Designing a helical minibinder against an SseB N-terminal domain protein

A phenylalanine, set among methionines and aliphatic side chains and bordered by charged residues, marked the binding site on this target, an SseB protein N-terminal domain-containing protein from Cyanobacteriota.

Target sequence: MEIDQQLEQLIQEAPADRGMPKIMEYAIAPMLKAIAENLQHQDYYILQNAEESWQVTTLRHREDQNVTKRVIYGFPTLEDAGIFAQHNDDPQLMALPVPVTHILFELLAFDQVDSVIFFEESGNYENATDIPREKLQESIREKLKQLKDKMEQPPANLA

Starting binder, 63 residues: STRRAFKALGFLLLEVLREDLEALEGDDSPEARRRKAEIRRAMRWVRRQAGISEEEDEEAARR

Backbone model:
């Protein structure tokens, strides 16, 4: 599914009141599009557990074991996701394709997740794109400030 | 479902508006009072759109 179609679907899923679809269209969709266009795939496979929640992986810092990072992986193919699922010892993990813009938007709500890590090349797990949740939130905050400031500007001089 | 993400977006927008409200703290000019009222009205609208209760908003603001 093309990025613009994904964004249109997100806007249609917004609460029905007129204001939220406009916020999505003018602030959120352009930012998600810019990020998605720098990623290589339109969809990624996400591991989902039996409770239909996205599987979170805890990574440990190699030089300080008290430092951890919680991530969700996005895989370029079903086969790559399957390989990781087999190493997890959870037979109920399933790999489902998810539109990249949906993944990015959902990241806003995952308080227990620090990043989404996208693997871009099948079989290559050393080359990945890291999207930190806090960076995404800050980018959205800045876009929302820009939108708000435009709405507060006085009208052009009518005299 | 994207409902949780839309609620999270609502909290981000409330955070932005709250910063503007706090920037006007201590300014009692008629212009500042009008602006504060506009900001509070906008915050109520955001809460309604995102399904955020006043209690949830107050709790988030204390963090």
């Amino acid at each position: 599914m093309e990025i613009d179609q994904q964004l249109e679907q997100l806007i249609q899923e917004a609460p029905a009141d007129r204001g939220m679809p406009k916020i999505m269209e003018y602030a959120i969709a352009p930012m998600l599009k810019a990020i998605a266009e720098n990623l290589q795939h339109q969809d990624y496979y996400i591991l989902q557990n039996a409770e239909e929640s996205w599987q979170v992986t805890t990574l440990r810092h190699r030089e300080d074991q008290n430092v951890t990072k919680r991530v969700i992986y996005g895989f370029p193919t079903l086969e790559d996701a399957g390989i990781f699922a087999q190493h997890n010892d959870d037979p109920q993990l399933m790999a489902l394709p998810v539109p990249v813009t949906h993944i990015l938007f959902e990241l806003l709500a995952f308080d227990q997740v620090d990043s989404v890590i996208f693997f871009e090349e099948s079989g290559n797990y050393e080359n990945a794109t890291d999207i930190p949740r806090e960076k995404l939130q800050e980018s959205i905050r800045e876009k929302l400030k820009q939108l708000k400031d435009k709405m507060e500007q006085p009208p052009a001089n009518l005299a | 479902s994207t409902r949780r993400a839309f609620k999270a977006l609502g909290f981000l927008l409330l955070e932005v508006l709250r910063e503007d409200l706090e920037a006007l703290e201590g300014d009692d000019s008629p212009e500042a009072r009008r602006r504060k009222a506009e900001i509070r009205r906008a915050m109520r609208w955001v809460r309604r759109q995102a399904g955020i209760s006043e209690e949830e908003d107050e709790e988030a603001a204390r963090r």

All structures were predicted, and every binding outcome was computed from them rather than measured. Each trial mutated the incumbent, the best design up to that point. Residues belong to the binder unless identified as the target's.

Trial 1 made R4E/F6K/L13F/E19D in the first helix. R4 grazed the target, F6 lay among target P15, M20, M24 and F105, L13 touched target L144, and E19 paired with target K145. Predicted binding was unchanged, and the starting design stayed. K6 kept much of the packing and hydrogen-bonded to the target's L10 backbone, F13 reached further, and D19 lost the salt bridge. Gains and losses may have cancelled.

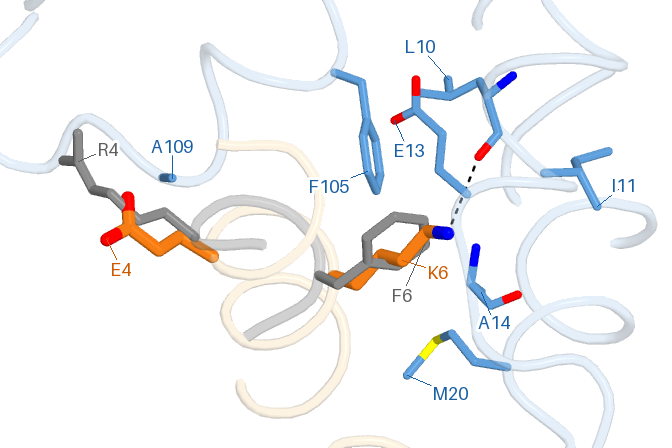
F6K and R4E near target L10, F105 and A109, with old side chains gray, new ones orange and target residues blue. Only one of the repeated predictions is pictured each time, with dashes for its possible hydrogen bonds; some don't hold up in repeat predictions, and the text doesn't count them.

Trial 2, L12V/V16A, shortened two side chains lying along the target helix from Q137 to K148. The result was a large predicted loss. V12 only brushed target Q137, and A16 target R141, suggesting that the smaller groups could not fill the space between the helices.

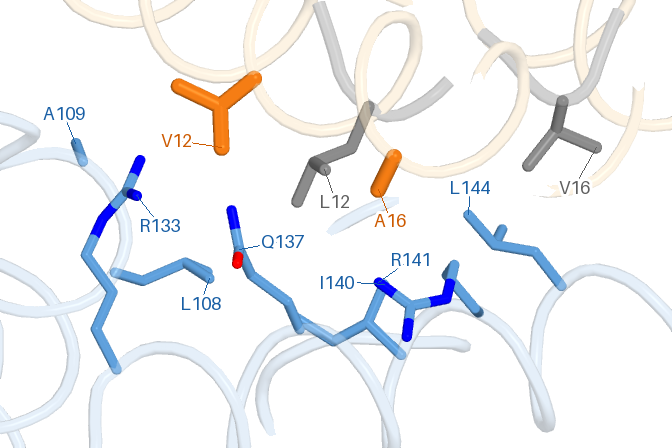
L12V and V16A opposite target Q137, I140, R141 and L144.

Trial 3 tested A8V/L17M. A8 rested on target L108 and A109, while L17 skimmed target K148. Predicted binding was reduced. V8 kept both partners, M17 made no lasting contact, and W45 in the second helix left target I23. The branched valine may have crowded a close approach.

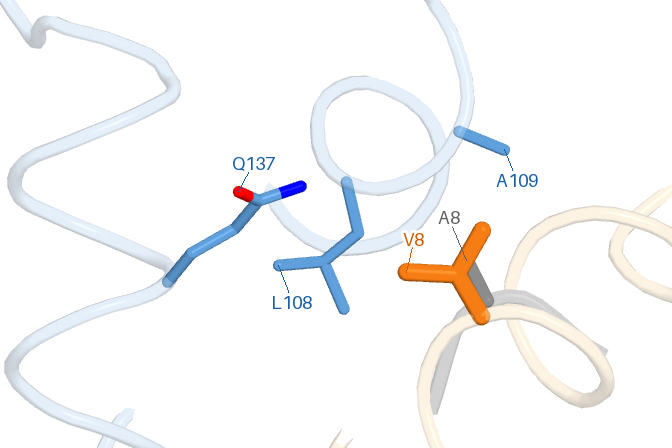
A8V beside target L108 and A109.

Trial 4 combined D20E/V46G/R47W/S53T. Only D20 had engaged the target, through packing and a salt bridge with its K148. A predicted gain made this the incumbent. E20 kept those interactions, while L9 picked up target M20 and V16 target L144. The longer glutamate perhaps let the helix settle differently, although the three mutations outside the interface could also have contributed.

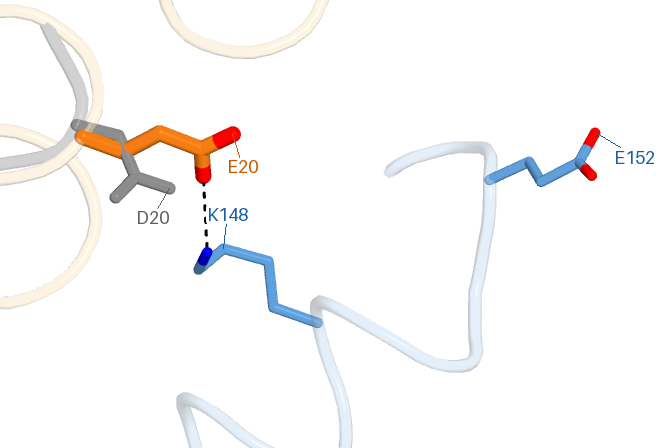
D20E near target K148 and E152.

Trial 5 introduced T2R/L9I/E15R/W45L. T2 hydrogen-bonded to target E13, L9 sat against target M20, I28 and F105, E15 paired with target R141, and W45 covered target D17, G19, M20 and I23. The set was predicted to weaken binding. R2 formed salt bridges with target E13 and E106 and I9 stayed packed, but R15 faced a like charge and L45 lost contact. Those two costs plausibly dominated.

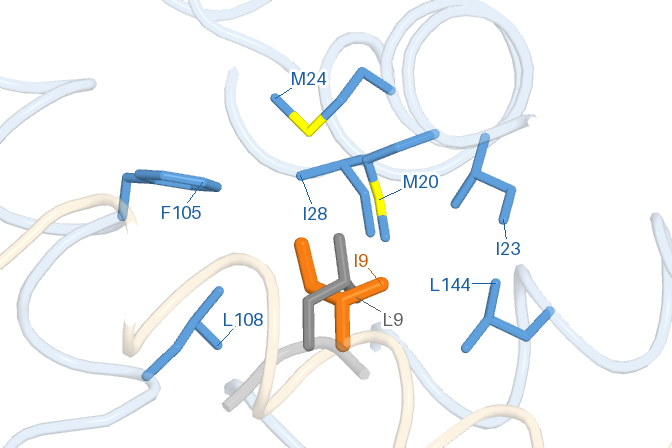
L9I among target M20, I28, F105 and L108.

Trial 6 was L12N/E20Y/W45F/R48Y. L12 had touched target Q137, I140 and R141, E20 target K148, and W45 the patch around target G19; R48 had no stable partner. Predicted binding was greatly reduced, and the binder could not be placed reliably. Putting a polar asparagine into leucine's packed position was one possible cause.

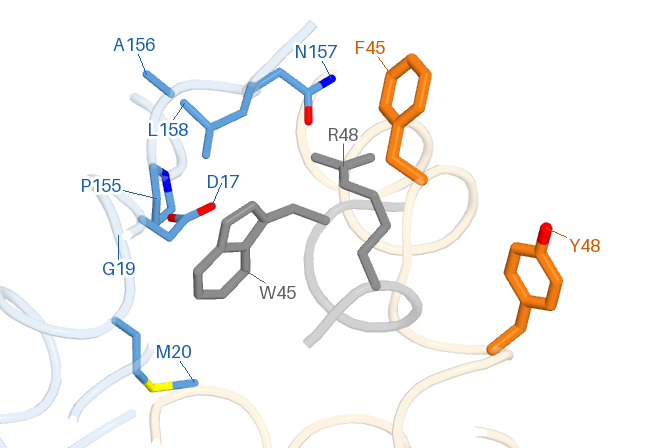
W45F and R48Y, overlaid on the earlier design's pose, near target D17, G19 and M20.

Trial 7, V16I/E20T/W45F/R48A, revisited three of those positions and enlarged V16, which nestled among target R141, L144, K145 and K148. A predicted loss followed. The binder shifted: I16 kept its neighbours, T20 scarcely reached target K148, and F45 touched only target R18. The smaller ring probably could not cover tryptophan's patch.

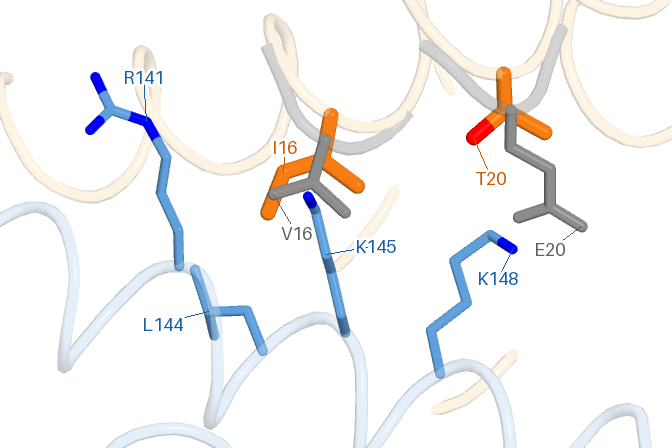
V16I and E20T facing target R141, L144, K145 and K148.

Trial 8 made E15Q/R41A. E15 held the salt bridge to target R141, and R41 grazed target N157. Predicted binding was essentially unchanged, so neither mutation was kept. Q15 packed against the same arginine and hydrogen-bonded to it, suggesting that a neutral amide could stand in for the charge.

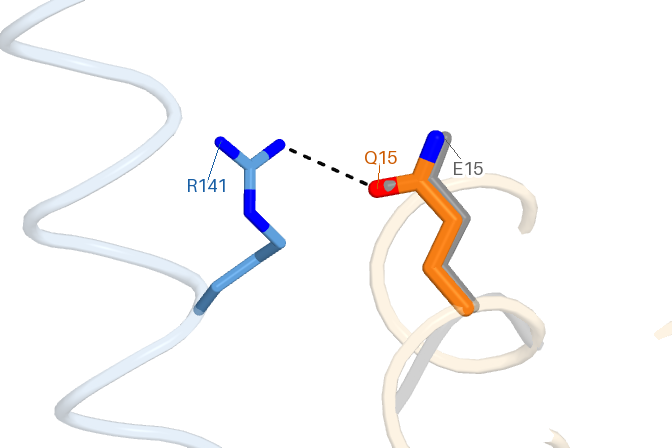
E15Q beside target R141.

Trial 9 tested L13T/V16I/E20S/R48M. L13 lightly touched target I23 and L144, V16 and E20 met at target K148, and R48 was free. This was predicted to weaken binding greatly. I16 lost that lysine, S20 offered it only a hydrogen bond, and L12 and E19 lost target Q137 and K145 respectively. The helix seemingly fitted less well along this whole stretch.

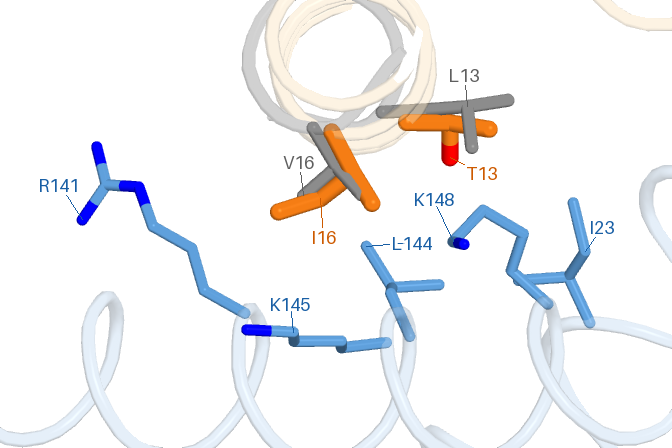
V16I and L13T near target I23, L144 and K148.

Trial 10, L9M/V16A, altered the leucine on target M20, I28 and F105 and the valine on the target's R141 to K148 stretch. The predicted loss was large, with no dependable binding arrangement. V16A had now appeared in two large losses, hinting that alanine was too small, though it was never tested alone.

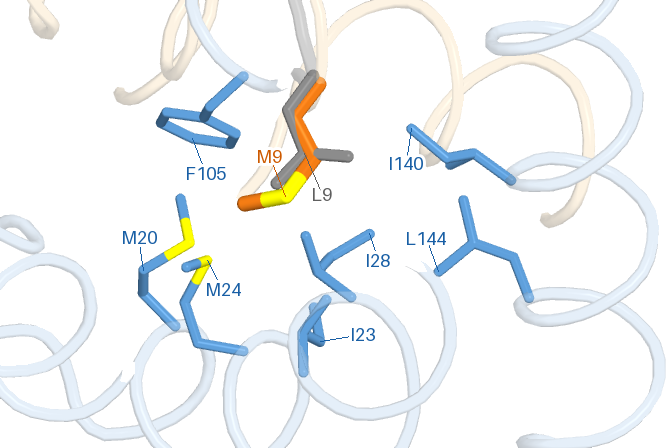
L9M near target M20, I28 and F105.

Trial 11 combined R4E/F11K/E15Q/R41A, adding two mutations to those of trial 8. R4 had skimmed target A109 and F110, and F11 had no regular partner. Predicted binding was improved, and all four were carried forward. Q15 again bonded to target R141, while E4 hardly touched the target and K11 stayed clear. The comparison with trial 8 pointed to R4E/F11K in this combination, but the contacts did not explain why.

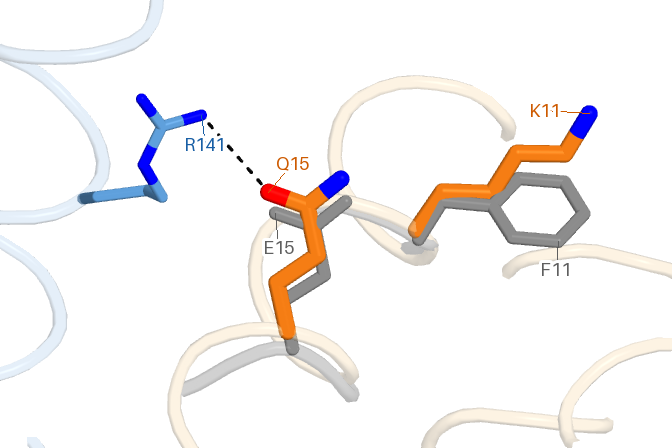
E15Q and F11K with target R141.

Trial 12 introduced A5R/F6H/L12F/V16I. A5 and F6 both lay on target F105, and L12 and V16 both on target R141. Predicted binding was sharply reduced, and the binder's placement became uncertain. Enlarging three packed side chains at once may have overfilled the interface.

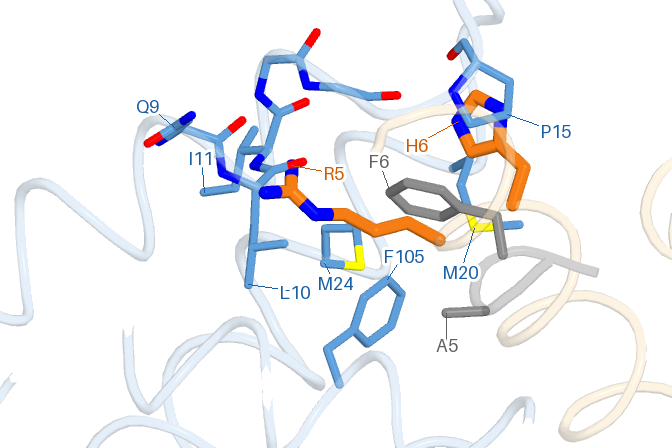
F6H and A5R, overlaid on the earlier design's pose, near target E13, M20 and F105.

Trial 13, G10A/G26D, replaced glycines in the first helix and the following loop, neither in lasting contact with the target. It was predicted to strengthen binding and became the incumbent. A10 just reached target M20, D26 stayed away, and V16 regained target L144, a contact lost in trial 11. Alanine favors helices more than glycine does, so it may have steadied the binding helix.

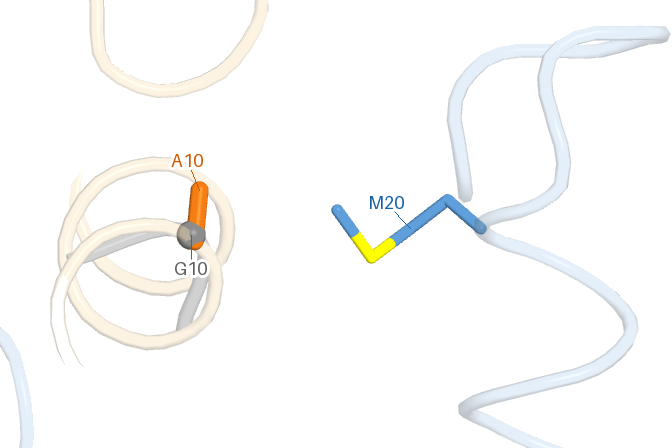
G10A beside target M20.

Trial 14 made F6E/A8S/A10I/R48E. F6 filled the pocket between target E13, M24 and F105, A8 touched target L108, A10 grazed target M20, and R48 was free. A large predicted loss resulted. E6 covered less of the pocket, S8 bonded to the target's L108 backbone, and I10 met target M20 as L9 lost it. T2 also released target E13. A carboxylate in a greasy pocket beside that glutamate was a likely cost.

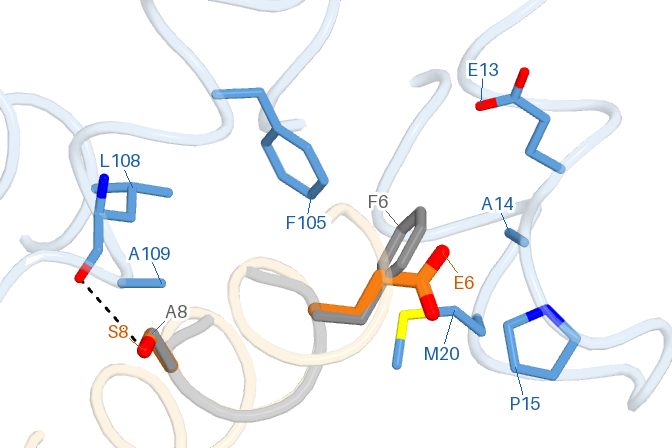
F6E and A8S near target E13, M20, F105 and L108.

Trial 15, E25K/R44E/R48E/E54R, reversed four charges that had no steady target partners. Predicted binding was about the same, and the incumbent stood. The replacements also stayed out of contact, consistent with a tolerant outer surface.

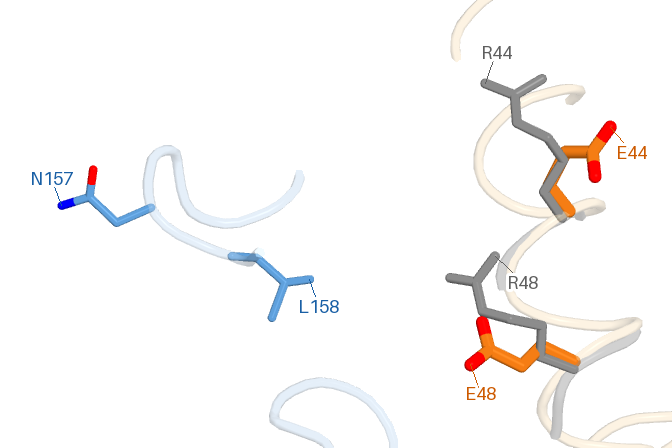
R48E and R44E with target N157 and L158.

Trial 16 tested E19A/E25K/E38Q/R44E. E19 paired with target K145, E38 brushed target Q153, and the others were free. There was no clear predicted gain or loss, and the set was dropped. A19 gave up the salt bridge, while Q38 bonded to the target's E152 backbone. Either the bridge mattered little or the new bond compensated.

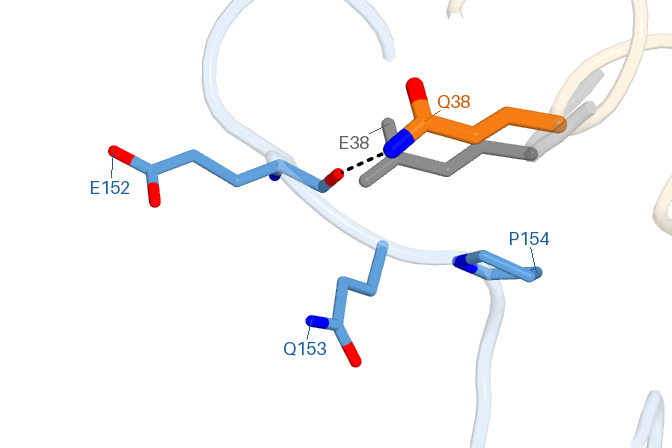
E38Q near target E152, Q153 and P154.

Trial 17 was F6Q/E19Q/E20K/R35M. F6 occupied its pocket, E19 and E20 paired with target K145 and K148, and R35 sat near the latter's like charge. Predicted binding was unchanged, as was the incumbent. Q6 retained target A14, M20 and F105. Both salt bridges went, but K20 bonded to the target's K145 backbone and M35 removed a likely repulsion, perhaps balancing the cost.

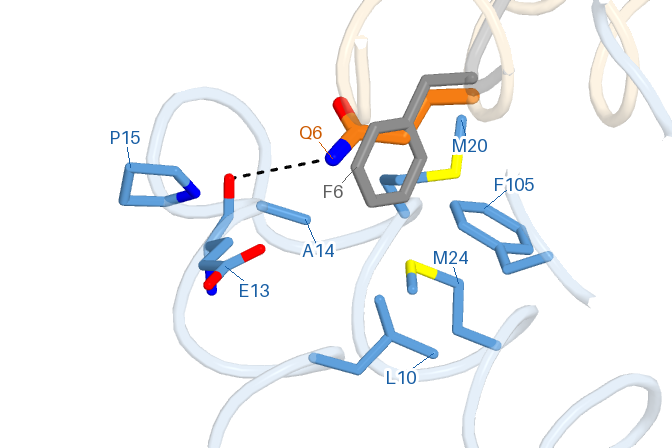
F6Q among target A14, M20 and F105.

Trial 18, R3E/E31Q/A32G/R48E, changed four residues without stable target contacts. Predicted binding held level, and the mutations were not adopted. None of the new residues engaged the target, which probably explained the indifference.

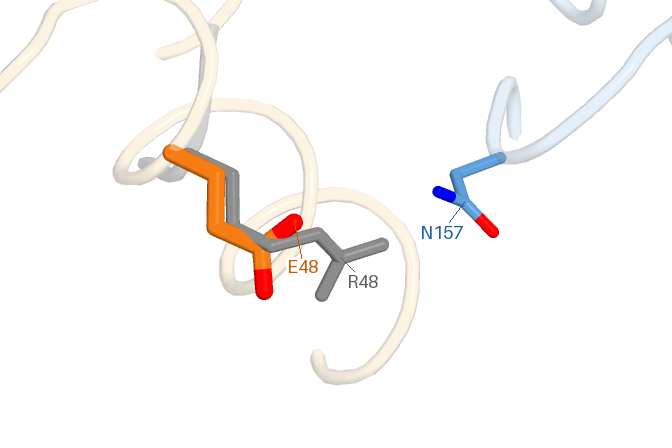
R48E with target N157.

The best design came from trial 13. It carried R4E/G10A/F11K/E15Q/D20E/G26D/R41A/V46G/R47W/S53T, with a confidently modelled interface and a large predicted gain over the start.

Final sequence: STREAFKALAKLLLQVLREELEALEDDDSPEARRRKAEIRAAMRWGWRQAGITEEEDEEAARR

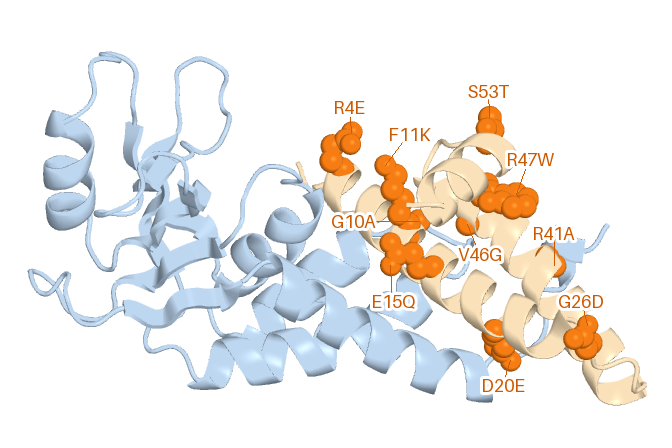
The final complex, with the target pale blue, the binder pale orange and side chains that differ from the start as orange spheres.

The predictions favored a first helix with a closely fitted nonpolar face: small A5 and A8 against target F105 and L108, L9 on target M20, I28 and F105, and L12 and V16 along the target's Q137 to K145 stretch. From the second helix, they favored the broad ring of W45 over target G19, M20 and I23. Every variant altering one of these positions brought a predicted loss, though always alongside other mutations.

The edges were more permissive. Position 6 accepted phenylalanine, lysine or glutamine, whereas glutamate and histidine appeared only in large predicted losses. Position 15 accepted glutamate or glutamine opposite target R141. Glutamate was retained at position 20, but lysine was tolerated in combination, so its salt bridge appeared replaceable, like that of E19. Overall, the predictions favored refining residues around the packed face, and disfavored resizing that face or placing like charges beside target E13 and R141.